Reading mutations in a minibinder for Sec8

The target is Sec8 from Rhabditina, a component of the exocyst complex, and the sequence shown may be a single domain of it. All structures and binding effects described here are computed, and none has been measured.

Target sequence: MVKFLKIISLFKEPVLDLGHDLQSFYQLLSSILSQSKLRYIFDGLGHLCASIFIHSSQHMPRLSDSAKKRVCRNIWGVQQRLSQITARREAELDRARAFFELLSHDTDRLMLLIPDRKSQFTSAELGHLITLSVRSNPTLANQHGALEQRLAQLSSILKEPV

Starting binder, 68 residues: SPFDDPEAGKNEVMKIVREAIEAEKQRRIREGKDTPEILELDRETIRRAEELLTRFLAKLLMLMLGNV

Predicted structure:
Amino acid sequence: MVKFLKIISLFKEPVLDLGHDLQSFYQLLSSILSQSKLRYIFDGLGHLCASIFIHSSQHMPRLSDSAKKRVCRNIWGVQQRLSQITARREAELDRARAFFELLSHDTDRLMLLIPDRKSQFTSAELGHLITLSVRSNPTLANQHGALEQRLAQLSSILKEPV
Amino acid sequence: SPFDDPEAGKNEVMKIVREAIEAEKQRRIREGKDTPEILELDRETIRRAEELLTRFLAKLLMLMLGNV
């Protein structure tokens, strides 16, 4: 995973161009589609973006405090541009920001917050959140069984396997 | 190794994106969000829209993974 992330950083597109790409996508489609078909295509885009943002956590070896802030700013930036295009608040991207903002808590505090959040995220998403939290904590990342213990706690809270 | 190969990294990103698009299509079907008007979209228009969406989502995923 670390080598994969290094490869990605060597070949990535400039971050600031994503808003322009999204606008260009809208403009191209608006030239060939009715407004109702445009709305259909763009109605699912917020959910897709949020899914991609949250899914990306599975591929992160760890996430520093500065990286957490950058991720949340990137999600907010996409949300703002998409909301401008669709003329509505893209609330699913609030969920994606909330996922990464939960990592601002230490792992033990995060476990206490899970019962209040279990309706907002799937059990798989919560498992990935806890995994990333443990990997991002130097003490817990090096402690034998720390992740397995927290995932067992998560399964108990959710009353299902994780 | 797939992790040291730039093309293997791009292929993994594209796989993740295509699976996400398919899952969203299935979610829309389960939620009954398809309409007769939308179901009449021509296949070439759908193909072009999915190509552009796929490229955008791939950039999005690479942005996320490159900032960690």

The binder has two helices. Helix 2 lays L52, L53, F56, L57, L60, L61, L63 and M64 along a largely hydrophobic target surface that includes L18, F25, L48, I52 and F53. Helix 1 reaches target Y40, H47 and H59, and the binder's opening loop rests against the start of the target chain. Each variant is compared with its parent, the best design up to that point.

Does changing D to I at position 4, E to S at 24 and G to L at 66 retain, exceed or fall short of the parent's binding? Binder E24, in helix 1, lies against target L48. In the loops, D4 grazes target K3, and G66 grazes target I8, S9 and K12.

Prediction: It falls far short. No reliable pose emerges, so there are no new contacts to read, and the loss cannot be assigned to any one mutation.

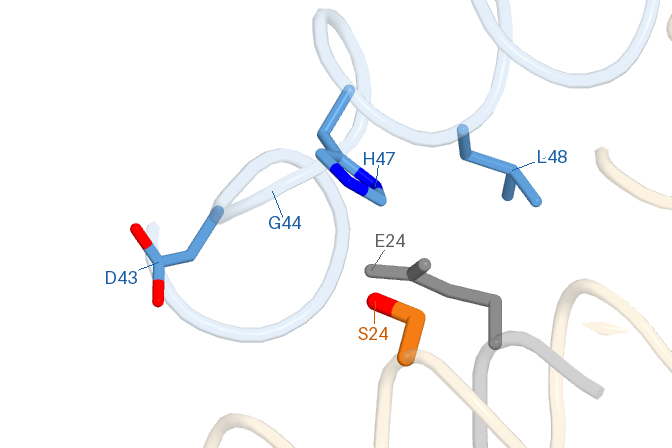
E to S at position 24 near target D43, G44, H47 and L48, with the old side chain gray, the new one orange and target residues blue. In every panel, a dashed line is a polar contact in that particular model; the text follows the consensus of the predictions, so the two can differ.

How is binding affected by T to I at position 45 and G to S at 66? Binder T45, in helix 2, touches target L33, while G66 only brushes the target.

Prediction: Negatively. I45 still touches target L33, and S66 makes no lasting contact. Binder L57 gains target I52, but binder L53 loses target L48. Neither new side chain finds a new partner, though the contacts do not show which one costs more.

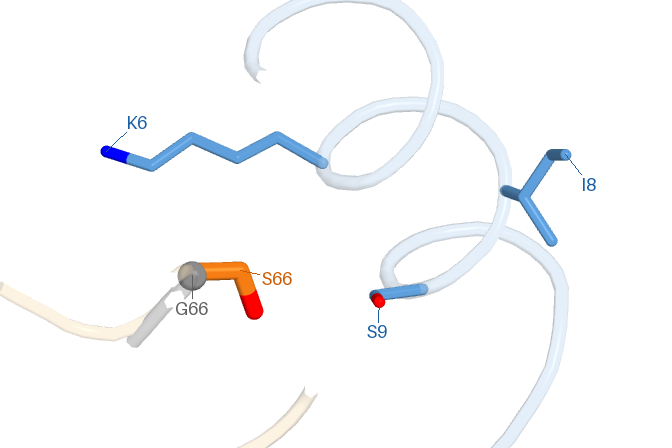
G to S at position 66, with target K6, I8 and S9.

Is binding lost with V to I at position 13? Binder V13, in helix 1, has no steady contact with the target.

Prediction: No, it is gained. I13 reaches target F11, probably because its extra carbon bridges a small gap to the aromatic ring. Binder F3, P6 and E7 pick up target I7, K6 and L10 respectively, although binder F56 loses target L18. This variant becomes the parent.

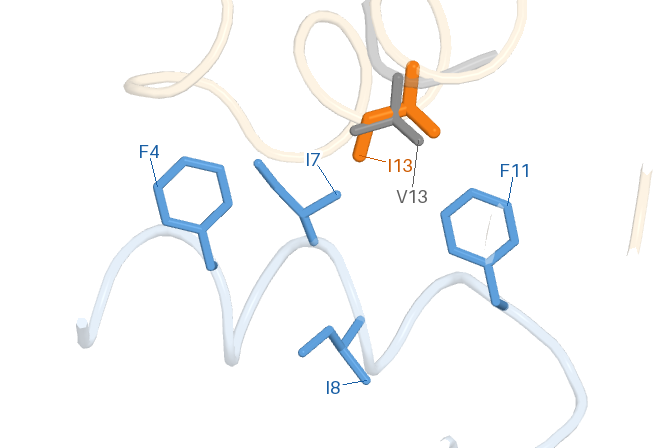
V to I at position 13, with target F4, I7, I8 and F11.

Does the binder attach better after I to M at position 16, L to F at 41 and L to I at 53? Binder I16 sits against target H55 and H59, L41 against target K37, and L53 against target F25 and L48.

Prediction: No, it attaches less well. M16 keeps the same partners and F41 adds target Y40 and I41, but I53 loses target L48. Binder F3 and D4 also lose contacts. Isoleucine branches close to the backbone and may fit position 53 less well than leucine, but its effect is not isolated. The parent stays.

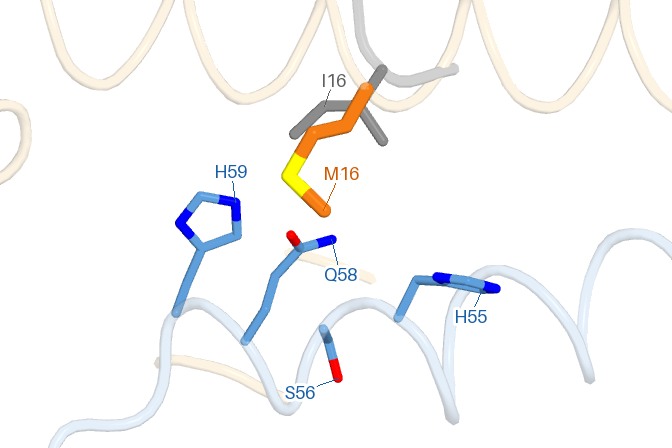
I to M at position 16, with target H55, S56, Q58 and H59.

Are M to W at position 62 and N to G at 67 together affinity-enhancing, affinity-reducing or affinity-neutral? Binder M62, in helix 2, rests on target I8 and F11, and N67 hydrogen-bonds to target R70 through a backbone atom.

Prediction: Strongly affinity-reducing. The complex has no trustworthy pose. Tryptophan may be too bulky for the space methionine fills, or glycine may loosen the binder's tail.

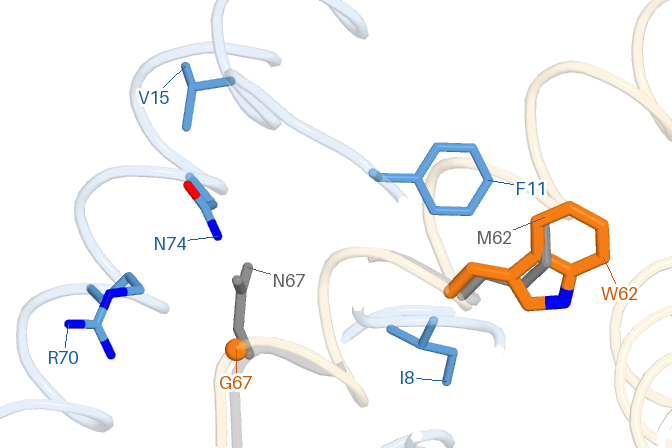
M to W at position 62 and N to G at 67, with target I8, F11, V15, R70 and N74.

Does D to E at position 4 retain, exceed or fall short of the parent's binding? In this parent, binder D4 forms a salt bridge with target K3.

Prediction: It falls short. E4 holds no steady contact, and the contacts of binder F3, P6 and E7 with target I7, K6 and L10 disappear. The charge is unchanged, so the shorter reach of aspartate probably matters to how this loop sits.

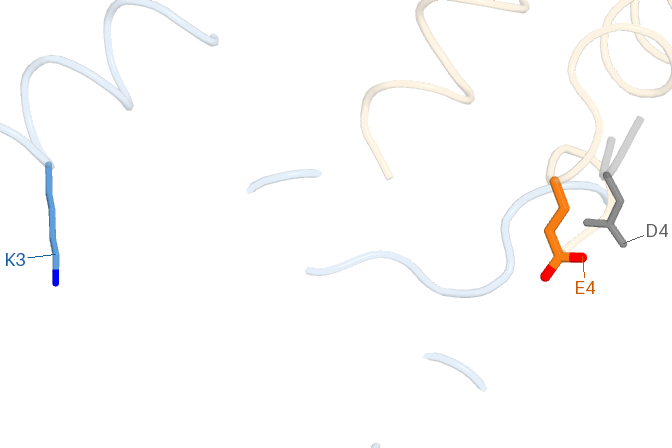
D to E at position 4, with target K3.

How is binding affected by F to L at position 3? Binder F3, in the opening loop, nestles against target F4, I7 and H59.

Prediction: Very negatively. L3 touches target K6 instead, and the salt bridge from binder D4 goes, along with contacts from P6 and E7. Gains elsewhere, including binder L65 on target I8, do not compensate. The broad, flat ring seems to anchor the loop in a way that hydrophobicity alone cannot.

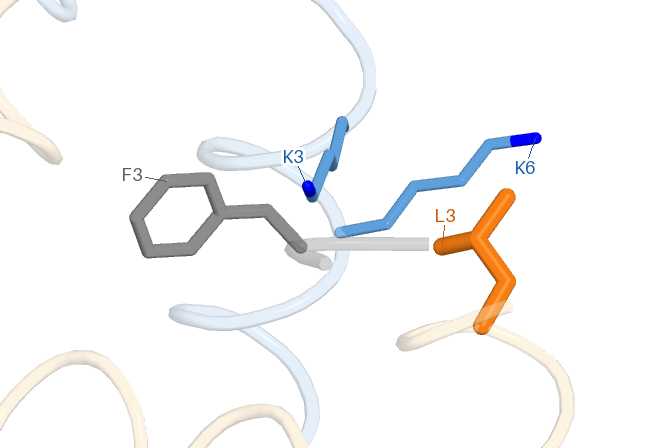
F to L at position 3, with the old binder laid onto the new pose and target K3 and K6 drawn.

Is binding lost with E to L at position 24 and L to V at 61? Binder E24 now lies against target G44 and L48 and hydrogen-bonds to target H47. Binder L61 contacts target I52 and S56.

Prediction: Yes, it declines sharply, leaving no dependable pose. Leucine cannot make the side-chain hydrogen bond, and valine is shorter and less suited to a helix than leucine. Both replacements of E24 accompany a large loss, but neither is tested alone.

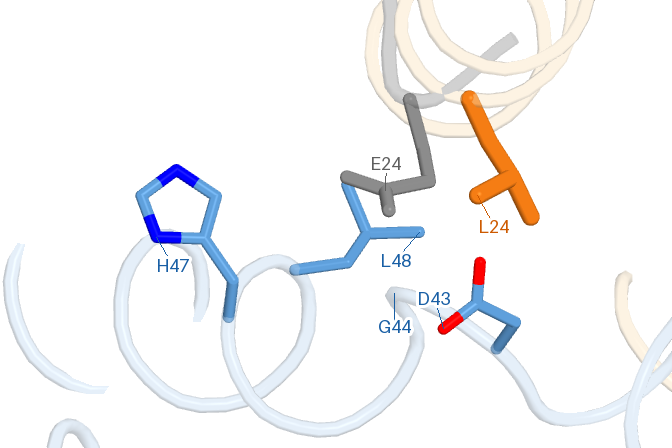
E to L at position 24, with target D43, G44, H47 and L48.

Does the binder attach better after F to M at position 3 and E to D at 7? Binder F3 contacts target F4, I7 and H59, and E7 leans on target L10.

Prediction: No, it attaches less well. Neither new residue keeps a steady contact, and binder D4 again loses its salt bridge. This fits a preference for a ring at position 3, though the shorter D7 may contribute.

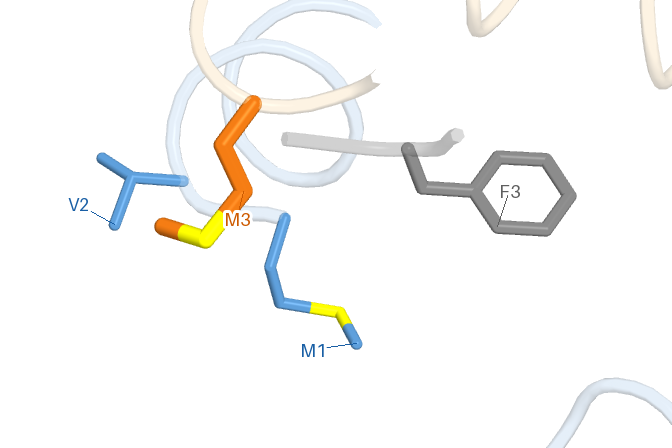
F to M at position 3, with the old binder laid onto the new pose and target M1 and V2 drawn.

Are D to S at position 4 and L to F at 41 together affinity-enhancing, affinity-reducing or affinity-neutral? Binder D4 pairs with target K3, and L41, in helix 2, touches target K37.

Prediction: Affinity-reducing. F41 adds target Y40, while uncharged S4 merely skims target K3. Losing the salt bridge is a plausible cause, but F41 also appears in an earlier weaker variant and may share the blame.

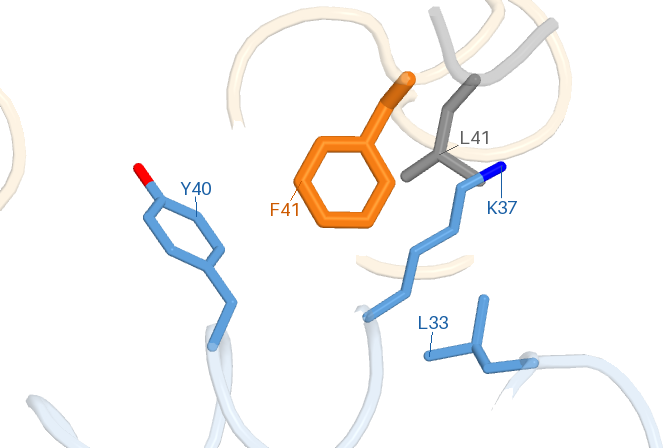
L to F at position 41, with target L33, K37 and Y40.

Does changing E to I at position 7, L to F at 57 and G to I at 66 retain, exceed or fall short of the parent's binding? Binder E7 touches target L10, L57 sits on target L48 and I52, and G66 grazes target M1 and F4.

Prediction: It roughly retains it. F57 adds target L45 and C49, I66 reaches target I8, and I7 hardly meets target L10. Meanwhile binder L53 swaps target L48 for L45, and binder L60 and L65 lose target C49 and S56. The larger ring may be taking space from its neighbours, for no net gain. The parent stays.

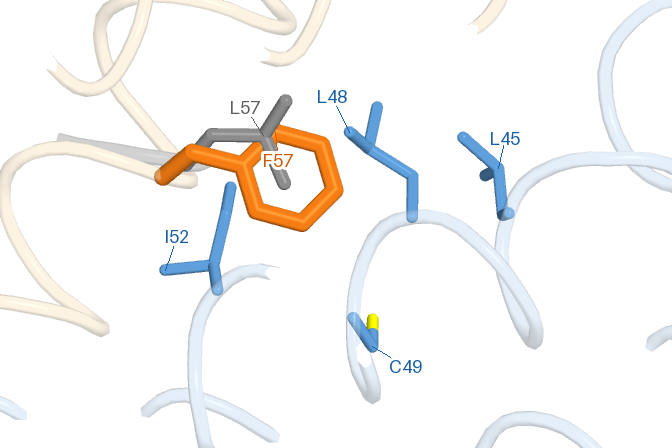
L to F at position 57, with target L45, L48, C49 and I52.

How is binding affected by T to Q at position 45 and L to M at 57? Binder T45 makes only glancing contact with target I32 and L33, and L57 sits on target L48 and I52.

Prediction: Very positively. Q45 settles against target I32, M57 keeps leucine's partners, and the pose shifts. Binder F3 leaves target F4, I7 and H59 for Y40 and G44, and D4 gains a backbone hydrogen bond to target S51. Long, flexible side chains may allow this new seating, but neither mutation can be credited alone. This variant becomes the parent.

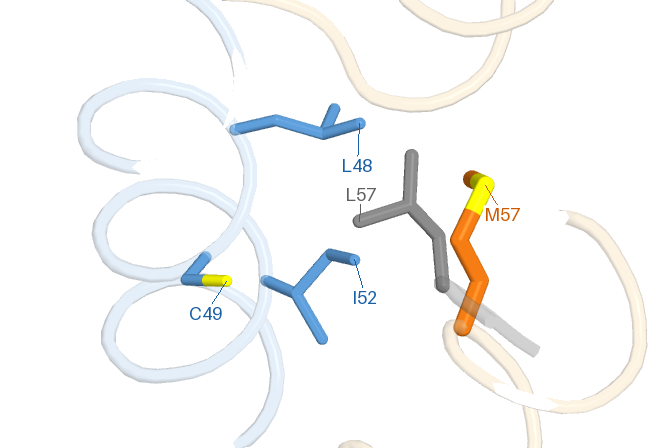
L to M at position 57, with target L48, C49 and I52.

Is binding lost with P to E at position 36? Binder P36, near the start of helix 2, has no steady target contact.

Prediction: No, it is preserved. E36 also stays clear of the target, which probably explains why so different a side chain matters so little. It is not carried forward.

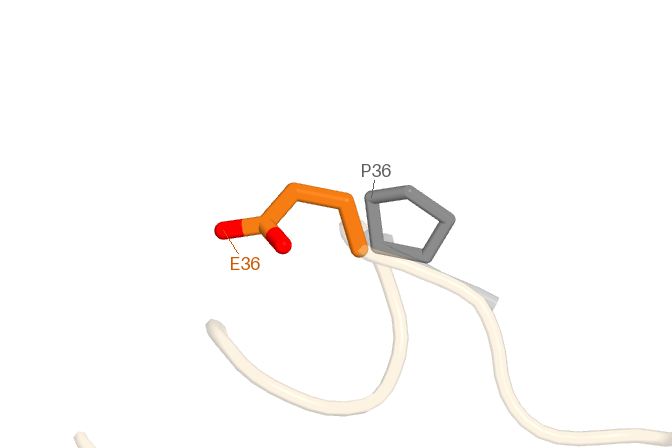
P to E at position 36, with no target residue close enough to be drawn.

Does the binder attach better after I to W at position 16 and L to Q at 65? In the shifted pose, binder I16 contacts target L33, K37, Y40 and I41, and L65 touches target H59.

Prediction: No, about as before. W16 keeps target Y40 and I41 and trades L33 and K37 for G44, while Q65 has no lasting contact. Binder F3 moves from target Y40 toward L48 and S51, and binder E12 loses its hydrogen bond to target Y40. Gains and losses appear to cancel, and the parent stays.

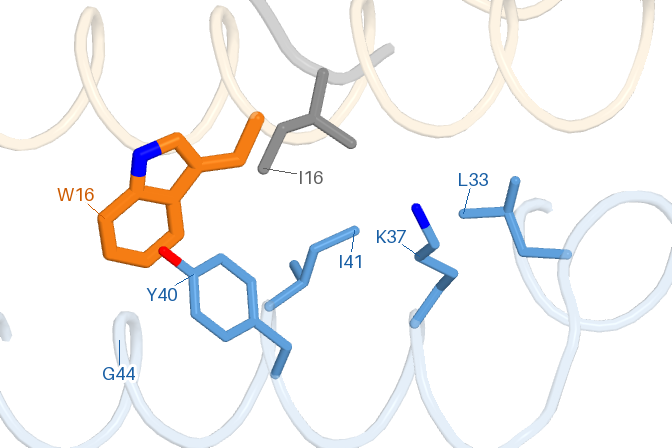
I to W at position 16, with target L33, K37, Y40, I41 and G44.

Is M to V at position 64 affinity-enhancing, affinity-reducing or affinity-neutral? Binder M64 reaches into a pocket of target F53, S56, M60, V71, I75 and F100.

Prediction: Affinity-neutral. V64 keeps only target F53, and binder L60 and L65 also lose contacts. New ones, such as binder V17 with target L29 and N67 with target V71, may compensate, but the contacts do not really explain this tolerance. The parent keeps M64.

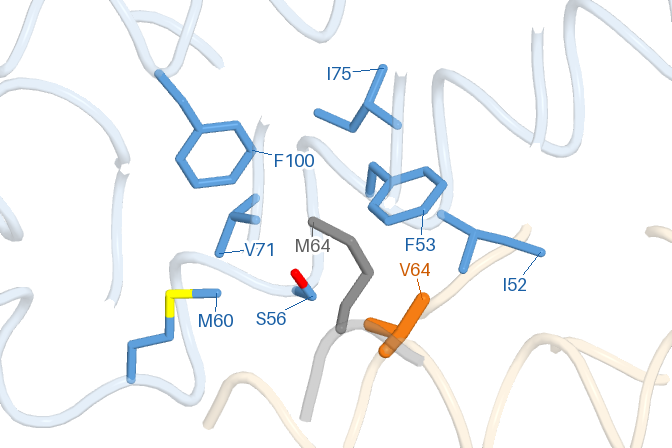
M to V at position 64, with target F53, S56, M60, V71, I75 and F100.

Does changing A to S at position 20, I to K at 29 and V to L at 68 retain, exceed or fall short of the parent's binding? Binder A20 brushes target I32 and L33, I29 has no steady contact, and V68 rests on target M60 and L63.

Prediction: It exceeds it. S20 hydrogen-bonds to target K37, K29 stays off the target, and L68 keeps target M60 but loses L63. The new hydroxyl is a plausible source of the gain, though it is not isolated. All three mutations are carried forward.

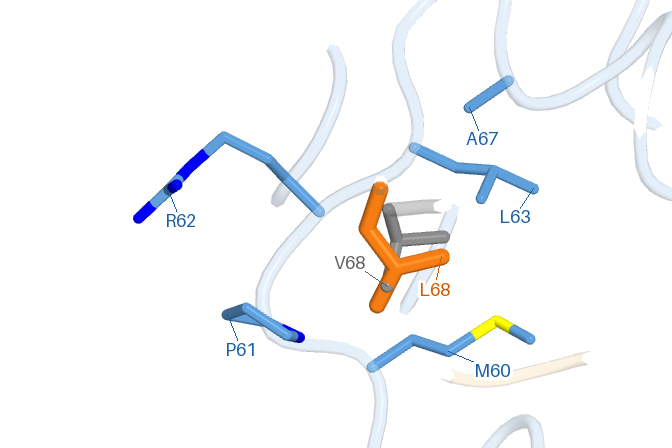
V to L at position 68, with target M60, P61, R62, L63 and A67.

This variant is the best overall, with a confidently modelled interface and predicted binding far better than the start. It carries I13, S20, K29, Q45, M57 and L68.

Final binder: SPFDDPEAGKNEIMKIVRESIEAEKQRRKREGKDTPEILELDREQIRRAEELLTRFMAKLLMLMLGNL

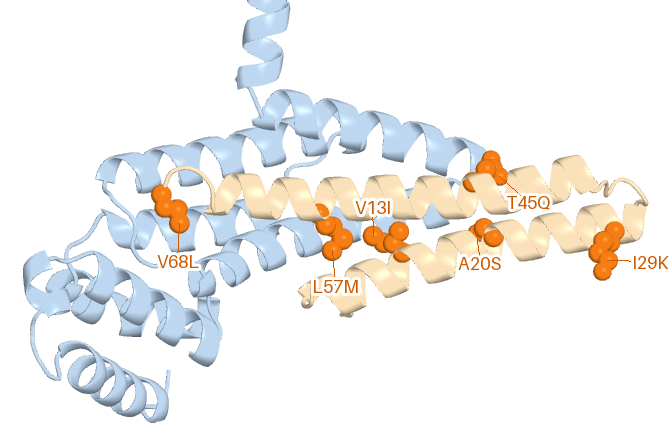
The whole final complex, with the target pale blue, the binder pale orange and side chains that differ from the start as orange spheres.

The predictions favor a hydrophobic face on helix 2. Binder L52 and L53 cover target F25, while F56, M57, L60, L61, L63 and M64 fill the surface around target L18, L48, C49, I52 and F53. Position 64 also accepts valine. At the edge, binder R55 and K59 supply positive charge for target D21, K59 also pairs with target D17, and N67 makes a backbone hydrogen bond to target R70. Flexible Q45 and M57 are favored as a pair.

On helix 1, the models favor isoleucine at 13 and 16 against target I41, with polar E12 and S20 hydrogen-bonding to target Y40 and K37. In the opening loop they favor an aromatic ring at 3 and aspartate at 4, which finally sit by target Y40, G44 and H47, although both were tested only before the pose shifted.

The predictions argue against leucine at 3 and glutamate at 4. Less certainly, because other mutations came with them, they argue against replacing E24, shortening L61, placing phenylalanine at 41, or combining tryptophan at 62 with glycine at 67. Larger rings at 16 and 57 come with no net predicted gain, so added bulk is not enough by itself.